# Tuning a minibinder against a DUF4879 protein

The starting design is a 66-residue minibinder, and its target is a DUF4879 domain-containing protein from Rhodanobacteraceae.

Target sequence: MKYATTLTIALAACLIAGTAQANNLTRVAVYSVESSQGGTERVSSGNSSTSRDHGGARMHITTEEIGYGNNPQARLLGFSLREIRTVPLCNVRGRALPCNGRGTVVGYRRTWDASGRDGGNFEYMVIPNGIGGVRRVSLQVR

Starting binder: QSVKIEKFPENDPIKEQIIDDRYHLGAYRRDGKDSYEIVDPKKREARKISKEEFEKEKAEILKRAA

All structures and binding effects here are predicted, not measured, and could be mistaken.

The binder rests on two neighboring parts of the target. At the first, binder residues K4, E6 and D12 form salt bridges with target residues E83, R82 and R85, respectively. The binder's F8 and I14 also lie against R85, and its Q17 and I19 meet target T86.

The second is a target loop running from C99 to V105. The binder's fifth strand pairs with it, backbone to backbone, through R44 and A46, while binder R30 hydrogen-bonds to target N100. Between the two patches, binder H24 and V39 touch target Y108 and P88.

Each step mutates the parent, meaning the best design so far.

## Step 1: H24W

With H24W in its third strand, the binder is predicted to bind far less readily. The histidine sits against target Y108, whereas the tryptophan variant has no reliable placement on the target. A double ring offers more surface for packing, but may be too bulky here.

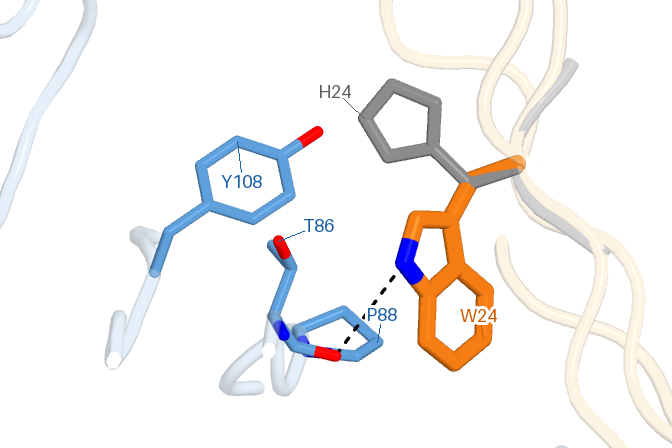
H24W beside target T86, P88 and Y108, with the old side chain in gray, the new one in orange and target residues in blue. Only one of the repeated predictions is pictured each time, with dashes for its possible hydrogen bonds; the text goes by what most predictions agree on, which may be fewer bonds.

## Step 2: A46R

A46R versus the parent: a large predicted advantage to the parent. The alanine nestles against target C99 while its backbone hydrogen-bonds to that of target G103. With arginine, no convincing complex emerges, probably because such a long side chain cannot fit where the chains run so close.

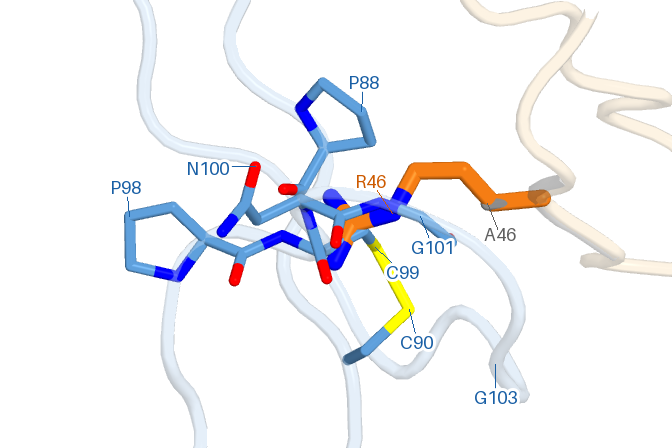
A46R laid onto the parent's pose, near target C90, C99, N100 and G103.

## Step 3: H24L

Under H24L, the interface is expected to weaken. Leucine is much smaller than tryptophan, yet it too leaves the binder's position uncertain. Bulk alone therefore seems an incomplete explanation, and the spot beside target Y108 may prefer histidine's compact, polar ring.

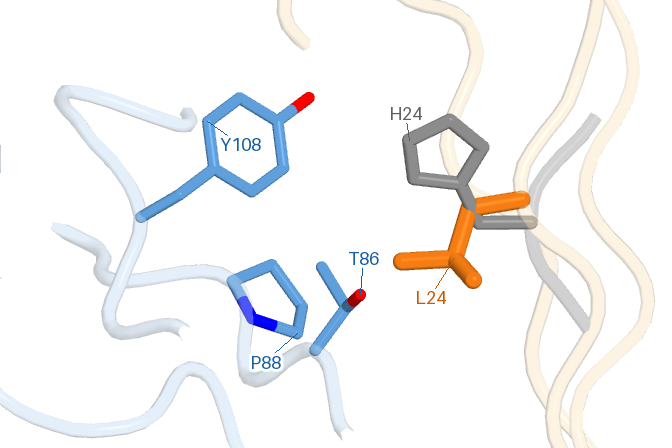
H24L with target T86, P88 and Y108.

## Step 4: P41H

The P41H variant is predicted to bind much less tightly than the parent. This loop proline only grazes target Y68 and Y108, yet with histidine the binder finds no clear way to dock. Such faint contacts do not explain so large a loss.

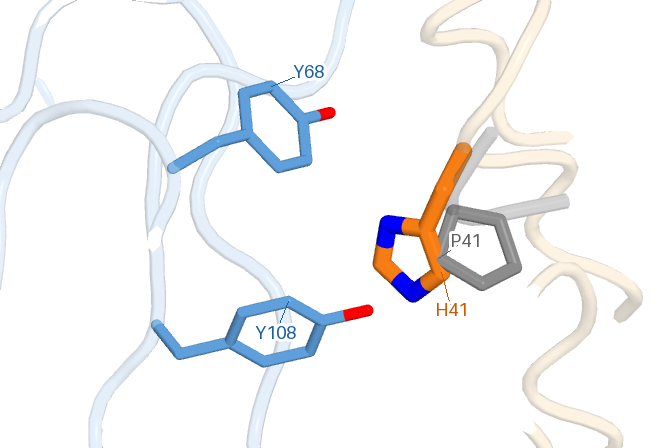
P41H with target Y68 and Y108.

## Step 5: E6Q

The call for E6Q is that predicted binding goes down. In the first strand, the glutamate pairs with target R82 and leans on target I84. Glutamine has nearly the same shape but no charge, and the variant cannot be placed with confidence, which suggests that the salt bridge matters.

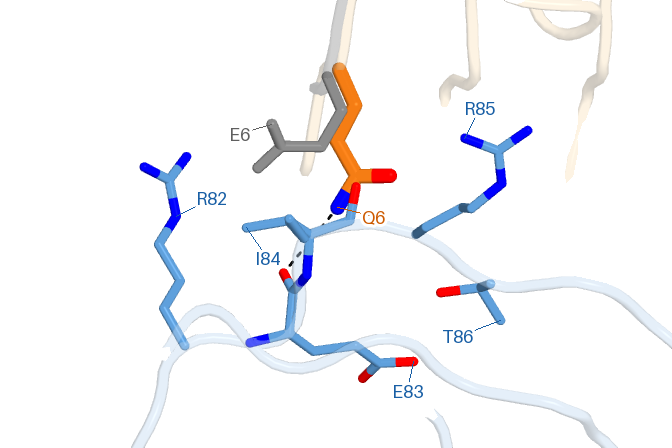
E6Q beside the target stretch from R82 to T86.

## Step 6: R44G

Carrying R44G, the binder is expected to engage the target far less readily. The arginine hydrogen-bonds to the backbone of target A22, and meets target V105 through both packing and backbone pairing. The glycine variant has no dependable pose. Glycine removes the side chain and adds flexibility, which may loosen the fifth strand.

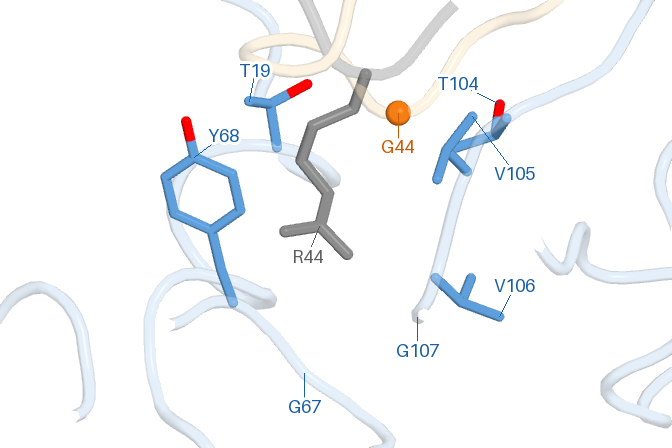
R44G superimposed on the parent's pose, near target G67, Y68 and V105.

## Step 7: P41K

P41K against the parent: a large predicted advantage to the variant. Where proline brushes target Y68 and Y108, lysine only brushes Y108, so no new contact accounts for the gain.

Replacing a rigid proline might let the binder's loop settle differently. Histidine also removes the proline, however, and fares badly, so any benefit presumably depends on lysine's flexible chain or its charge. P41K is carried forward into the new parent.

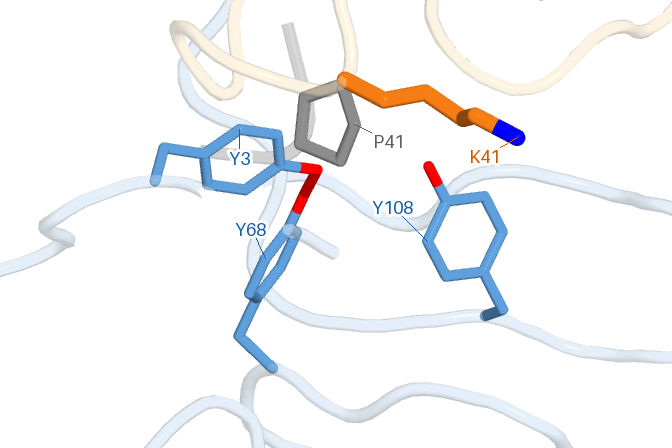
P41K with target Y3, Y68 and Y108.

## Step 8: I5K

With I5K, the modelled interface becomes weaker. The isoleucine hardly reaches target R82, and the lysine makes no lasting contact with the target. The cost may be indirect: isoleucine favors strands, and this one lies between binder K4 and E6, which both form salt bridges.

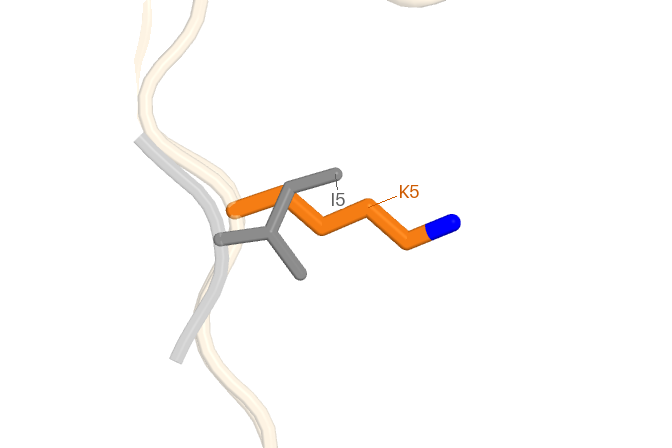
I5K, with no target residue near enough to be drawn.

## Step 9: F8Q

The F8Q variant is computed to bind much less tightly than the parent. The phenylalanine, in the first strand, lies against target R85, and with glutamine the binding arrangement becomes uncertain. An aromatic ring gives arginine a broad, electron-rich face to rest on, which a small amide probably cannot replace.

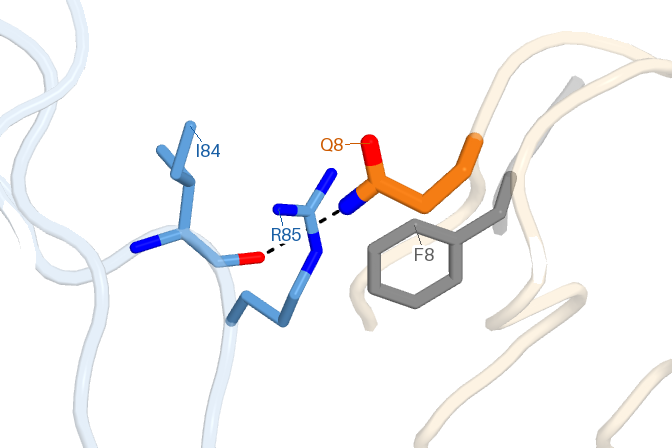
F8Q with target I84 and R85.

## Step 10: P13V

For P13V, predicted binding is sharply down. The proline makes only glancing contact with target R85, but the valine variant yields no trustworthy complex. Proline may act by shaping the loop that presents binder D12 and I14 to that same arginine.

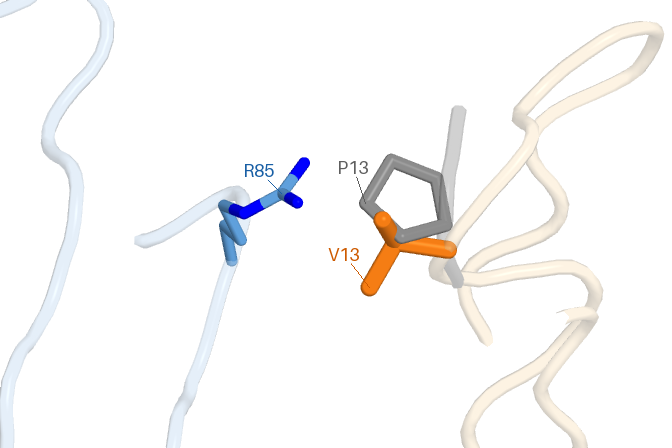
P13V laid onto the parent's pose, beside target R85.

## Step 11: R44S

Given R44S, the binder is predicted to bind less readily. In the current parent, the arginine rests on target Y68 and pairs with the backbone of target V105. Serine keeps the backbone bond but loses the packing, plausibly because it is too short.

Contacts shift elsewhere too. Binder E37 moves from target G101 to N100, and binder K48 loses its backbone bond to G101.

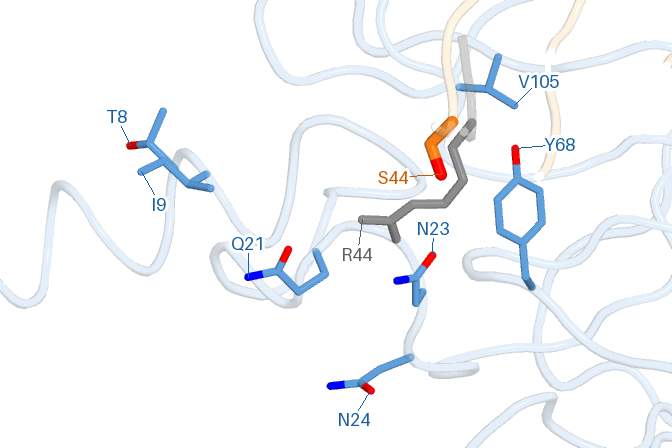
R44S with target residues including N23, N24, Y68 and V105.

## Step 12: F8I

Between F8I and the parent, the prediction strongly favors the parent. Isoleucine keeps the position hydrophobic, yet without the ring against target R85 the binder again lacks a well-defined pose. Taken with F8Q, this points to a need for a flat aromatic face, beyond simple greasiness.

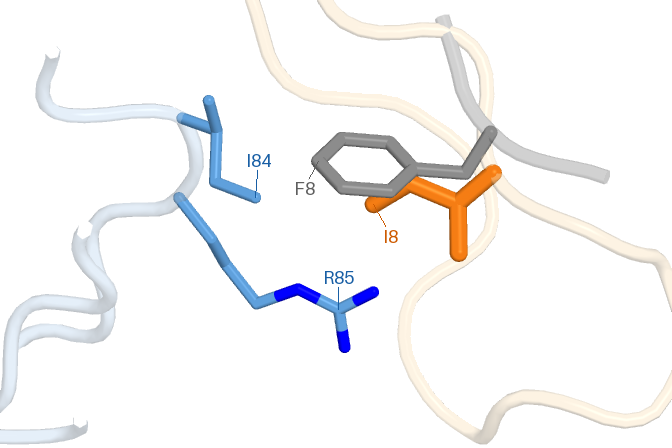
F8I with target I84 and R85.

## Step 13: R30P

Under R30P, the interface is expected to become much weaker. The arginine both hydrogen-bonds to target N100 and packs against it, while proline has no stable contact with the target. Proline also lacks a backbone NH and may distort the binder's third strand.

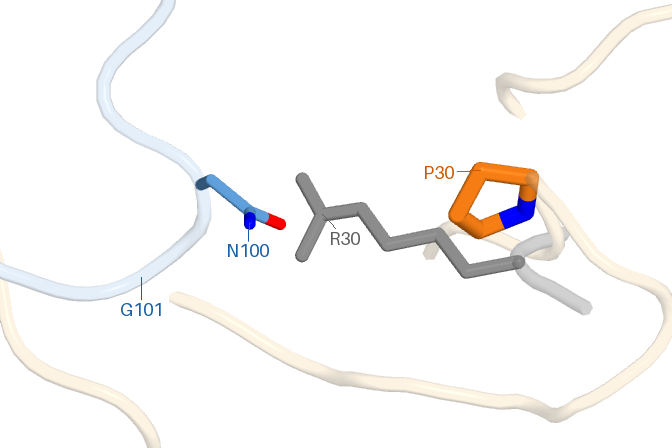
R30P with target N100 and G101.

## Step 14: R30A

The R30A variant is predicted to hold the target less tightly than the parent. Alanine also gives up the contacts with target N100, but is easier for a strand to accommodate. Its milder loss suggests that the arginine side chain is useful in itself, and that proline adds a structural penalty.

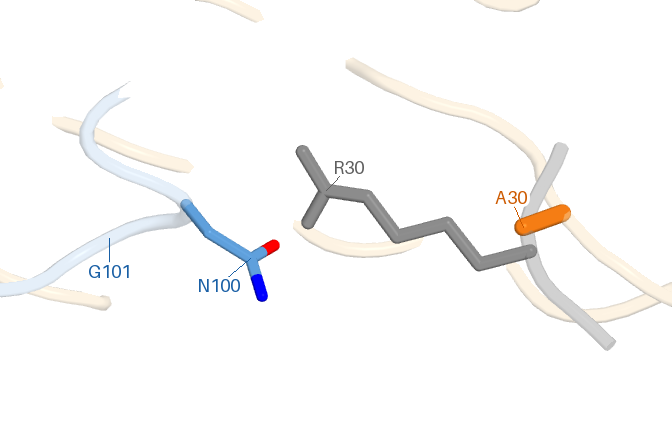
R30A with target N100 and G101.

## Step 15: R44K

The call on R44K is a drop in predicted binding. Like arginine, lysine is positive, touches target Y68 and keeps the backbone bond to target V105, so the contacts leave the loss unexplained. Arginine's flat, branched tip may simply suit the tyrosine better.

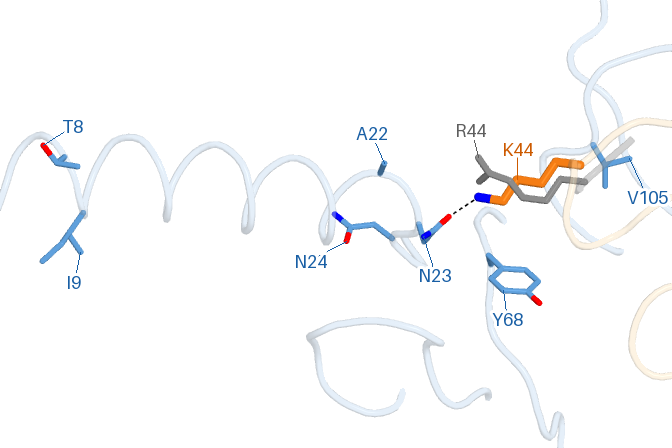
R44K with target residues including A22, N23, Y68 and V105.

## Step 16: A46S

With A46S, the binder is predicted to bind more readily. Serine keeps alanine's packing against target C99 and its backbone pairing with G103, though not its contact with R102. It also adds hydrogen bonds to the target backbone at G101 and G103. A hydroxyl seems small enough to fit where arginine does not, while satisfying the loop's exposed polar groups.

Nearby, binder R30 gains a hydrogen bond to the backbone of target C99, binder E37 shifts its packing from target G101 to N100, and binder K48 lets go of G101. The gain may reflect this whole rearrangement. A46S joins P41K in the parent.

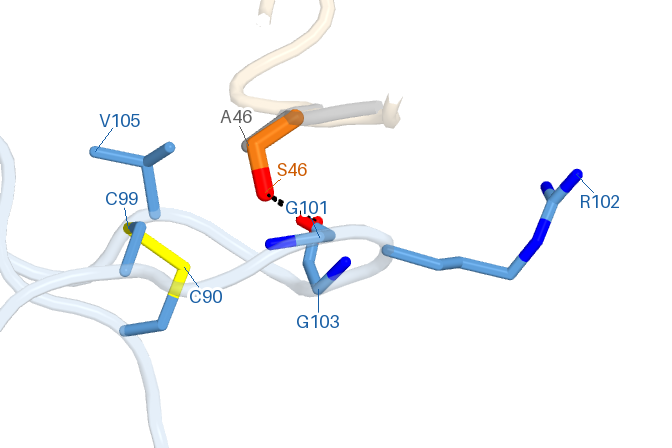
A46S with target C90, C99, G101, R102, G103 and V105.

## Step 17: I14S

I14S versus the parent: the predicted advantage goes to the parent by a wide margin. The loop isoleucine presses against target R85, and the serine variant has no settled position on the target. A short polar group probably cannot cover the hydrocarbon stem of that arginine.

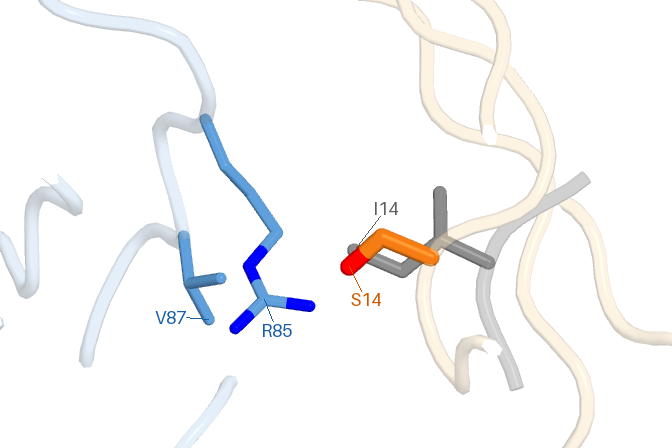
I14S with target R85 and V87.

## The final design: P41K and A46S

The best design carries P41K and A46S. It is predicted to bind far better than the start, with a confidently modelled interface.

Final binder: QSVKIEKFPENDPIKEQIIDDRYHLGAYRRDGKDSYEIVDKKKRESRKISKEEFEKEKAEILKRAA

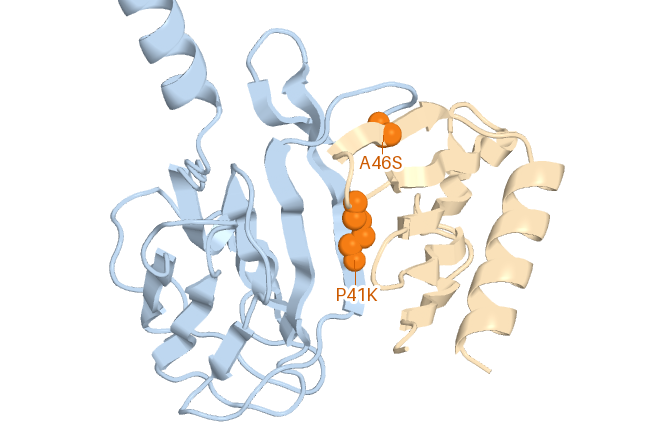
The final complex, with the target in pale blue, the binder in pale orange and the side chains changed by P41K and A46S as orange spheres.

## What this target wants from a binder

Around target R82 to T86, the predictions favor complementary charges backed by close packing. That means an acidic binder residue at position 6 for target R82, with an aromatic ring at 8 and a hydrophobic side chain at 14 for target R85. Binder K4, D12, Q17 and I19 also contact this patch, though no step tests them.

Along the target's C99 to V105 loop, they favor backbone pairing, a small hydrogen-bonding serine at binder position 46, and arginines at 30 and 44 to meet target N100 and nearby Y68. Histidine is the best residue tried at binder position 24, where it ends up against target T86 and P88. Lysine is strongly preferred at 41, for reasons the contacts do not reveal.

In the binder, the predictions argue against a long side chain at 46, histidine at 41, and proline at 30 or glycine at 44 within the strands. They also discourage assuming that a similar residue will do, as E6Q and R44K show, or that residues with little target contact, such as binder I5 and P13, are free to change.